Target, a putative 2'-deoxynucleoside 5'-phosphate N-hydrolase 1 from Methanolobus: MKVFLSASIRGGRQMLSTYIEMCAYLQESGYQVPSWHVADPELEKTESLLTEQEIYIRDMEFLEKSDCMIAEVSTPSIGVGYEVCSALHRDMPVMCLYTPEANVSAMILGDERIICREYDSIGSMKKEIDDFLNSVNKP

Starting design, a 68-residue minibinder: QQQASEEERESIEFQLPWLLLAIRRLEEQAAASGGSESDSEKEERREFLERLKARAAELIAELEALDQ

The predicted pose of the binder on its target:
């Protein structure tokens, strides 16, 4: 199963360590993460070598090939919001994860199609990931 | 097993062309580098290029292993 991991890039990288944990956990659990570059500490340097159009095309291709989405939405990001909306239009299962102190948009929290889950530790984050992916894998 | 290997192949095939494009452009920057760039900036770019090339080599080796 291919999981599109969506996380803040241009909205800020202060939560990069969390994105790394999420990506590693997904891969260790046997899932493919086409968007694993989102957890790369050098991503911004690599993307500075690509045009805006190339970055857009790349990310939309990865989304198209994915089976579901997990988005970390604690840091506001136009790109994450765009990707979540795109996934919903493709009828993909979507979970959005956020911390208790996050000020998450009503566009995420108010959409009944999105599985919205709060986490307060890496452990609770992993539990929410497991619960979501188990629900996606059920026949 | 074959499904997991096919998904891994697809994941690498999605990423590899974009990594190779970034490498090519960084090489073009290195070739175009003039006297305005410091020695430490040139060294940093060379080190970054080596890391990208090492990553590409890993992905190519993984693809070749999957094709065995």
């Amino acid at each position: 199963m291919k999981v599109f991991l969506s996380a803040s890039i241009r909205g800020g990288r202060q939560m990069l360590s969390t994105y790394i944990e999420m990506c590693a956990y997904l891969q260790e659990s046997g899932y493919q993460v086409p968007s694993w570059h989102v957890a790369d500490p050098e991503l911004e340097k690599t993307e500075s070598l690509l045009t805006e159009q190339e970055i857009y095309i790349r990310d939309m291709e990865f989304l198209e090939k994915s089976d579901c989405m997990i988005a970390e939405v604690s840091t506001p990001s136009i790109g994450v919001g765009y990707e979540v909306c795109s996934a919903l239009h493709r009828d993909m299962p979507v979970m959005c994860l956020y911390t208790p102190e996050a000020n998450v948009s009503a566009m995420i929290l108010g959409d009944e199609r999105i599985i919205c889950r709060e986490y307060d530790s890496i452990g609770s984050m992993k539990k929410e990931i497991d619960d979501f992916l188990n629900s996606v894998n059920k026949p | 097993q074959q499904q997991a290997s096919e998904e891994e192949r697809e994941s690498i095939e999605f990423q590899l062309p974009w990594l190779l494009l970034a490498i090519r452009r960084l090489e073009e920057q290195a070739a175009a580098s003039g006297g305005s760039e410091s020695d430490s900036e040139k060294e940093e770019r060379r080190e970054f290029l080596e890391r990208l090339k090492a990553r590409a080599a890993e992905l190519i080796a993984e693809l070749e292993a999957l094709d065995q």

The target's site spans helices and loops, mixing nonpolar side chains (Trp36, Leu49, Leu50, Phe62) with charged ones (Lys2, Glu42, Lys45, Glu54, Arg58). The binder meets it with two helices.

All structures and binding outcomes here are computed, not measured. Each trial mutates the working design, the best so far, and is compared with it. Mutations always refer to the binder.

## Trial 1

What verdict would you give Trp18Lys for binding the target?

Result: Unfavourable; predicted binding goes down. On binder helix 1, Trp18 lies against target Glu54, Ile57, Arg58 and Phe62. With lysine, the binder cannot be placed reliably. A slim, charged chain probably cannot replace the broad ring, and tryptophan stays.

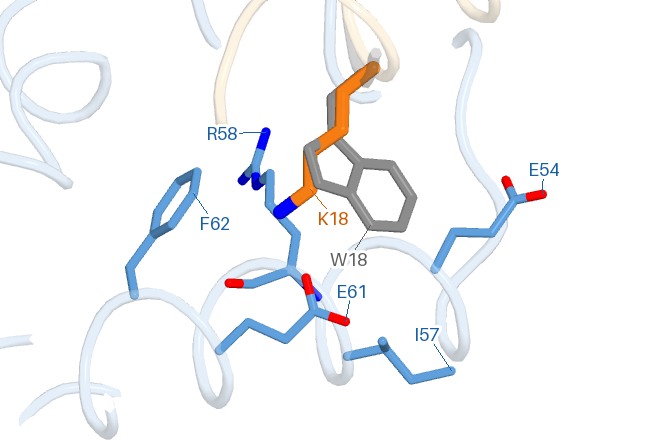
Trp18Lys overlaid on the earlier pose near target Glu54, Ile57, Arg58 and Phe62, with the old side chain gray, the new orange and target residues blue. Dashes in these pictures mark polar contacts in a single prediction; the text goes by what most predictions agree on, which may be fewer bonds.

## Trial 2

In what direction, if any, would Trp18Phe, Glu44Lys and Arg51Ile move binding?

Result: Downward, by prediction, so all are dropped. The ring at position 18 shrinks, and helix 2 gives up the residues forming salt bridges to target Lys45 (from Glu44) and Glu42 (from Arg51). No dependable pose emerges, and the blame cannot be apportioned.

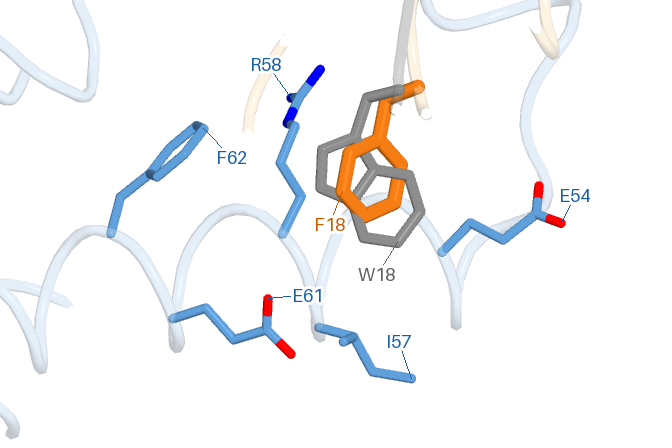
Trp18Phe beside target Glu54, Ile57, Arg58 and Phe62.

## Trial 3

Do Glu7Trp, Leu26Phe and Gln29Tyr make the binder bind better?

Result: No, it is predicted to bind worse. On binder helix 1, Glu7 hydrogen-bonds to the backbone of target Met1, while Leu26 rests on target Leu49 and Gln29 grazes it. Bulky rings may fit these spots poorly, but the variant's placement is too uncertain to tell. None is kept.

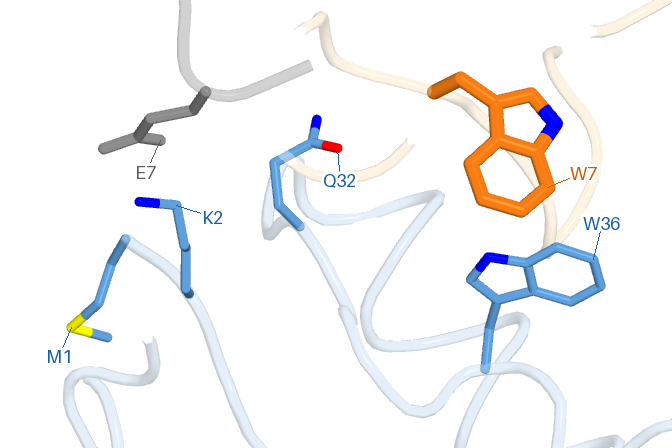
Glu7Trp overlaid on the earlier pose near target Met1, Lys2, Gln32 and Trp36.

## Trial 4

Would Leu21His with Arg55Asp be a gain or a loss for binding?

Result: A predicted loss, and both are discarded. Binder Leu21 covers target Leu50, and binder Arg55, on helix 2, leans on target Trp36. Polar histidine and short, acidic aspartate plausibly suit these nonpolar partners less well, though there is no trustworthy pose to check.

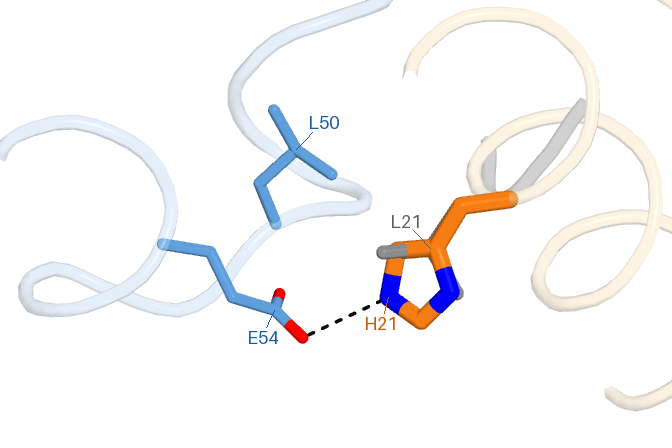
Leu21His beside target Leu50 and Glu54.

## Trial 5

Is the variant with Phe14Tyr and Glu44Asp a weaker or stronger partner for the target?

Result: Apparently neither, as modelled. On helix 1, tyrosine keeps phenylalanine's contacts with target Phe62 and Lys65. The shorter aspartate loses the salt bridge to target Lys45, which suggests that bridge matters little. The working design is unchanged.

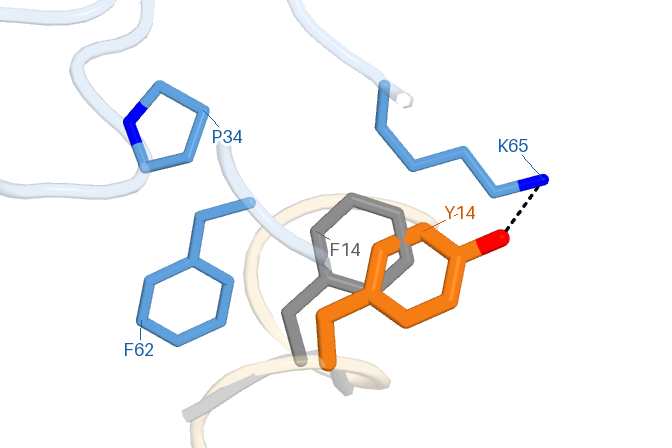
Phe14Tyr beside target Pro34, Phe62 and Lys65.

## Trial 6

What verdict would you give Ser11Ala?

Result: Neutral; predicted binding is flat. On helix 1, serine only brushes target Gln32 and Pro34, and alanine is similarly peripheral to target Gln32 and Trp36. Neither seems to contribute much, and serine remains.

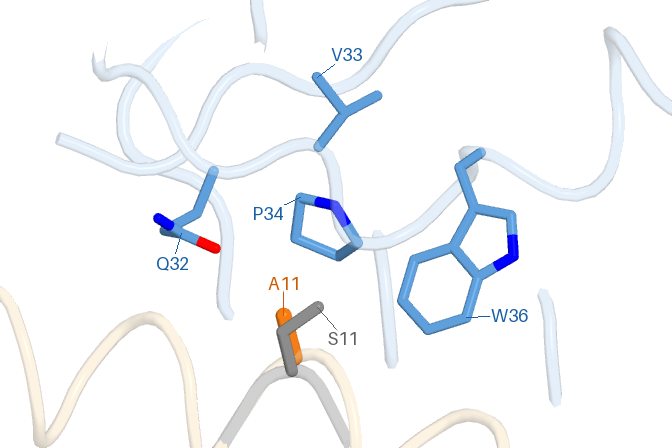
Ser11Ala near target Gln32, Pro34 and Trp36.

## Trial 7

In what direction, if any, would Phe14Asp and Trp18Glu move binding?

Result: Downward, in the prediction. Both binder rings that touch target Phe62 become acids, and no convincing complex forms. Burying charge against a nonpolar surface is costly, and target Glu54 may add repulsion. Both mutations are rejected.

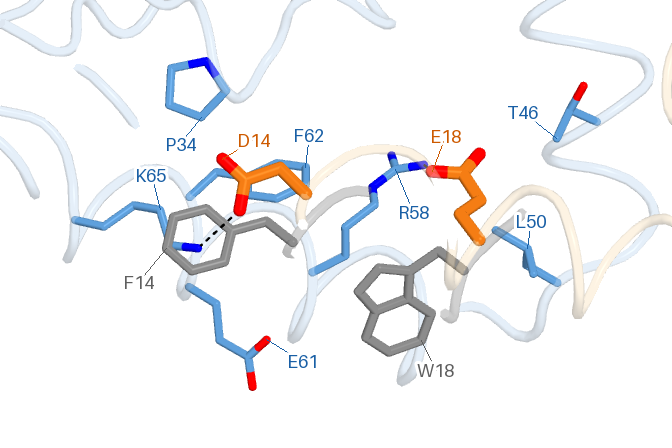
Trp18Glu and Phe14Asp with target Pro34, Leu50, Arg58, Phe62 and Lys65.

## Trial 8

Do Glu8His and Arg55Leu improve binding?

Result: No, computed binding stays about the same. On helix 1, histidine turns a glancing contact with target Gln32 into packing and a hydrogen bond, while leucine takes over arginine's contact with target Trp36. The new bond may merely replace one to water. Neither mutation is adopted.

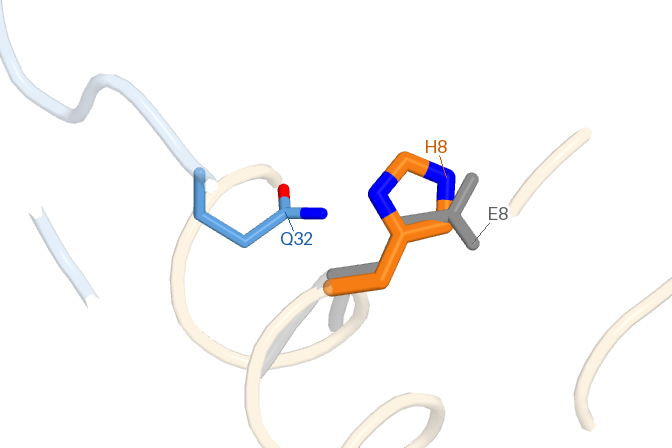
Glu8His beside target Gln32.

## Trial 9

Would Ala22Tyr be a gain or a loss?

Result: A predicted gain. On helix 1, alanine touches target Leu49. Tyrosine instead reaches target Thr46 and Leu50 and hydrogen-bonds to target Arg58. Binder Trp18 also picks up target Leu50, and binder Glu7 no longer sits near the like-charged target Asp67. A ring with a polar tip seems well matched to this mixed patch. Tyr22 joins the working design.

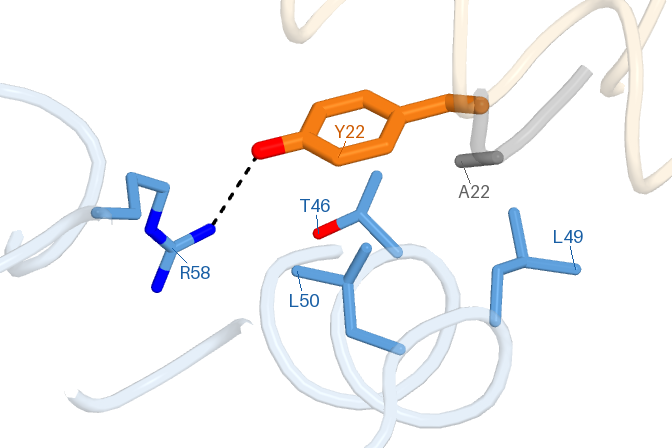
Ala22Tyr among target Thr46, Leu49, Leu50 and Arg58.

## Trial 10

Is the variant with Glu7Asp, Phe14Met and Gln15Asn a weaker or stronger partner?

Result: Far stronger, it appears from the prediction. Binder Asp7 keeps the backbone hydrogen bond to target Met1, and adds packing on target Met1 and Lys2 and a salt bridge to the latter, although it lies near target Asp67. Binder Met14 retains target Phe62 and Lys65 and trades Lys2 for Pro34. Binder Asn15, like the glutamine before it, hydrogen-bonds to the target's Pro34 backbone and Trp36 and touches its Phe62.

Nearby, binder Glu8 settles against target Gln32, while binder Ser11 loses a hydrogen bond to it. Smaller side chains may let helix 1 sit more snugly, but no single mutation can be credited. All three are carried forward.

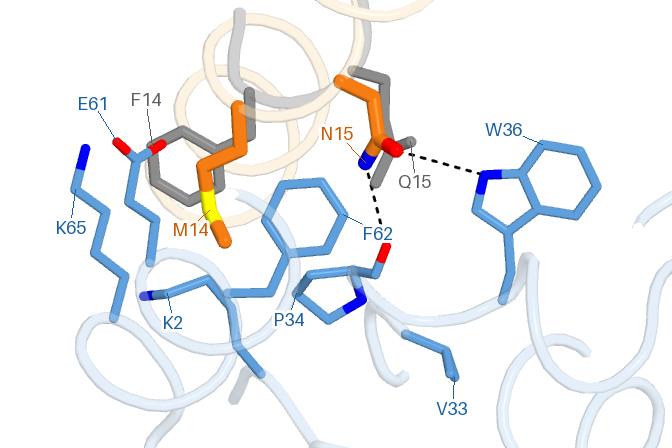
Gln15Asn and Phe14Met near target Lys2, Pro34, Trp36, Phe62 and Lys65.

## Trial 11

What verdict would you give Leu19Thr with Leu59Tyr?

Result: Favourable; predicted binding goes up. Neither leucine has a lasting target contact, nor does the new threonine, but Tyr59 on binder helix 2 hydrogen-bonds to target Trp36. That bond is a plausible cause, though the mutations are not tested apart. Both enter the working design.

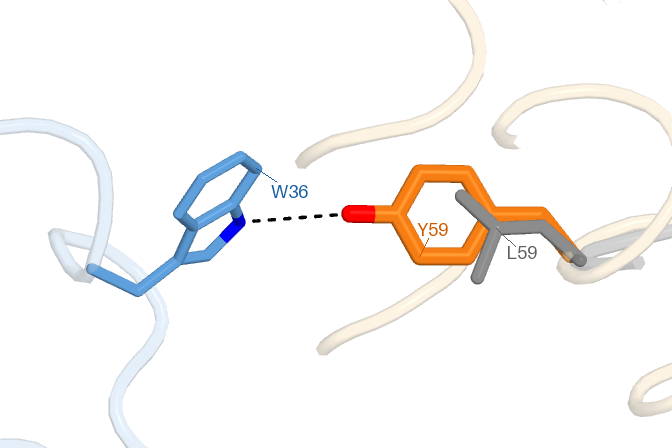
Leu59Tyr beside target Trp36.

## Trial 12

In what direction, if any, would Arg9Gln and Arg46Gln move binding?

Result: No direction; modelled binding stays put. These positions, one on each helix, make no consistent target contact before or after, which probably explains why removing their charges matters little. The arginines stay.

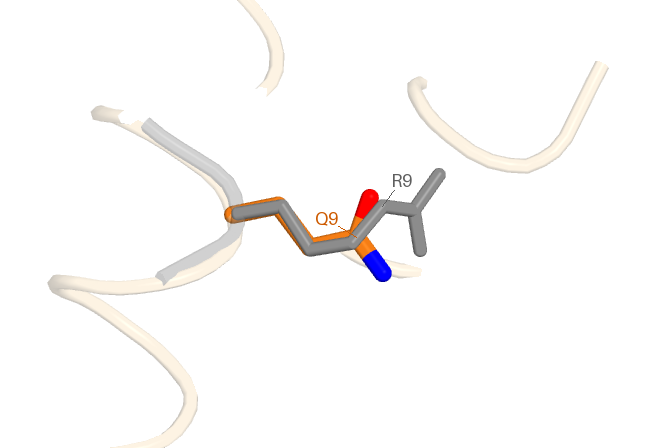
Arg9Gln, with no target residue close enough to draw.

## Trial 13

Does Ala30Ile make the binder bind better?

Result: No, predicted binding is about the same. Neither side chain engages the target from this helix 1 position, so the added nonpolar surface apparently has nothing to cover. Alanine is retained.

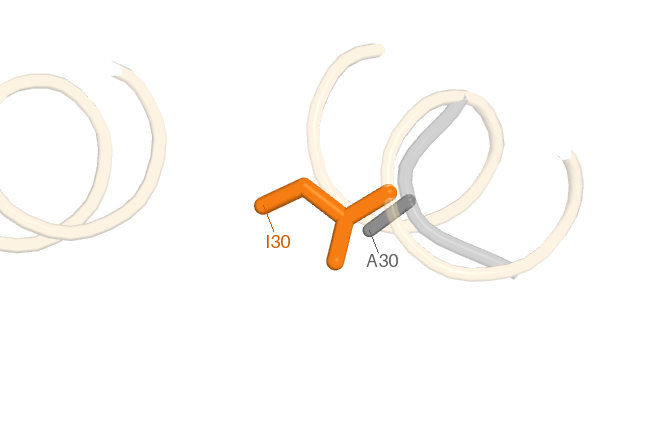
Ala30Ile, with no target residue near enough to show.

## Trial 14

Would Glu8Ile, Ser11Val and Phe48Leu be a gain or a loss?

Result: Neither one, as computed. Isoleucine and valine both preserve contact with target Gln32, which binder Asp7 now also touches, and valine adds target Lys2 and Pro34. On helix 2, leucine keeps target Glu42 but loses phenylalanine's contacts with target Lys45 and Thr46. These changes may cancel, or each may be small. None is kept.

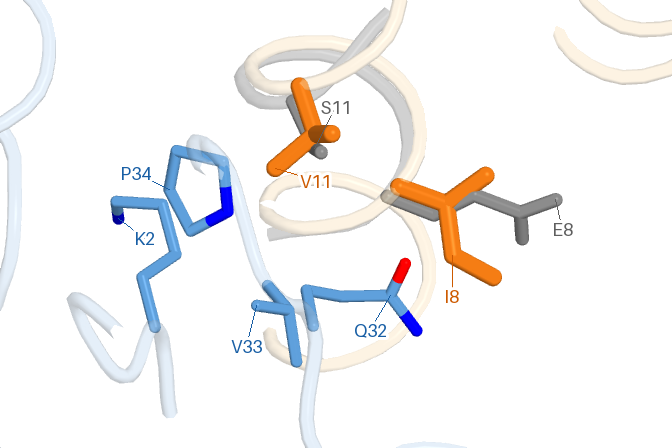
Ser11Val and Glu8Ile near target Lys2, Gln32 and Pro34.

## Trial 15

Is the variant with Ser11Val and Gln29Lys a weaker or stronger partner?

Result: Apparently neither, by prediction. Valine again adds target Lys2 and Pro34, and binder Asp7 gains target Gln32. Where glutamine skims target Leu49, lysine skims both it and Ser48. The extra contacts bring no evident benefit, and the working design stands.

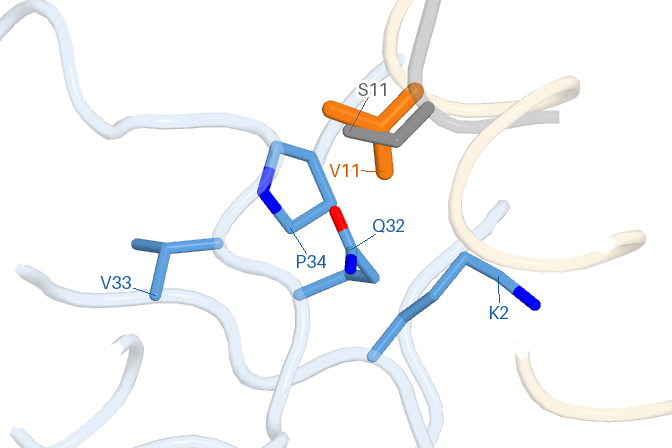
Ser11Val beside target Lys2, Gln32 and Pro34.

## Trial 16

What verdict would you give Ser11Val alone?

Result: Neutral; expected binding is flat. Serine touches target Gln32, and valine reaches target Lys2 and Pro34 as well. The contacts do not explain why this fails to help. Serine stays.

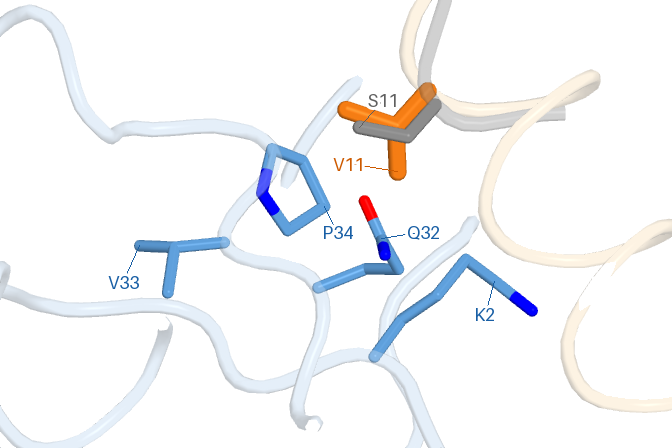
Ser11Val with target Lys2, Gln32, Val33 and Pro34.

## Trial 17

In what direction, if any, would Glu8Thr and Glu44Tyr move binding?

Result: No direction; predicted binding holds level. Threonine swaps packing on target Gln32 for a hydrogen bond, and binder Ser11 gains one there too. Tyrosine replaces the salt bridge to target Lys45 with packing and hydrogen-bonds to target Glu42, while binder Arg51 is no longer near that lysine. These look like even exchanges, and neither mutation is adopted.

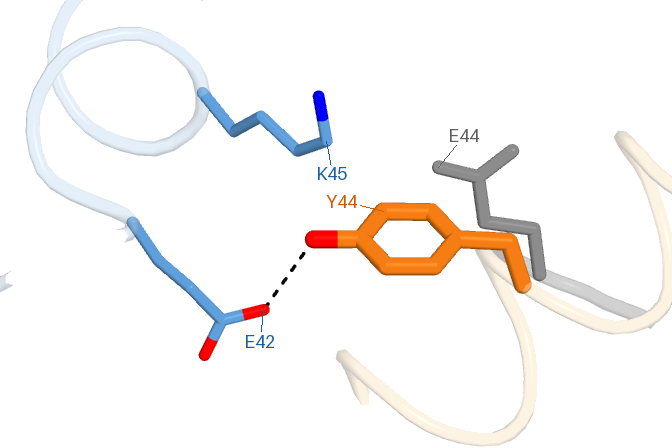
Glu44Tyr beside target Glu42 and Lys45.

## What the predictions favour

The best design comes from trial 11. It carries Glu7Asp, Phe14Met, Gln15Asn, Leu19Thr, Ala22Tyr and Leu59Tyr, has a confidently modelled interface, and is predicted to bind far better than the start.

Final design: QQQASEDERESIEMNLPWTLLYIRRLEEQAAASGGSESDSEKEERREFLERLKARAAEYIAELEALDQ

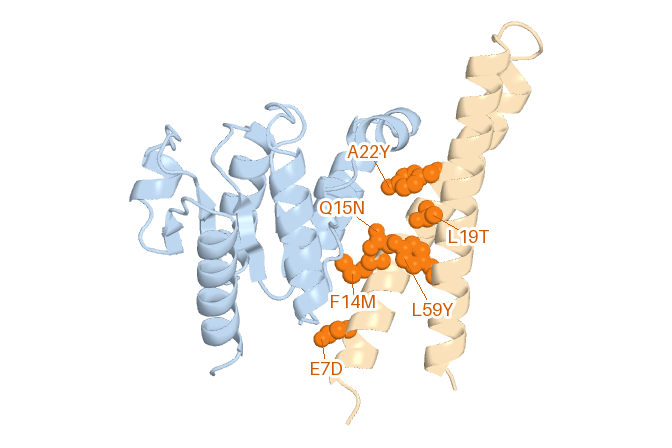
The final complex, with the target pale blue, the binder pale orange and side chains that differ from the start as orange spheres.

Binder helix 1 carries most of the interface. The predictions favour tryptophan at 18 against target Leu50 and Phe62, and tyrosine at 22 reaching target Arg58. As a set, they favour a short acid at 7 by target Lys2, a flexible nonpolar chain at 14, and a short amide at 15 for target Pro34 and Trp36. Binder Glu10 and Arg25 supply salt bridges whose importance is untested.

On binder helix 2, Phe48, Arg51 and Arg55 contact the target, and a tyrosine at 59 bonding to target Trp36 is favoured in company with threonine at 19. Binder positions 8, 9, 11, 30 and 46 tolerate the changes tried without benefit, as does 44 with aspartate or tyrosine.

The predictions argue most directly against replacing binder Trp18 with a charged residue. On the evidence of combined mutations only, they also discourage acids at 14 and 55, histidine at 21, added rings at 7, 26 and 29, and a smaller ring at 18 together with lysine at 44 and isoleucine at 51.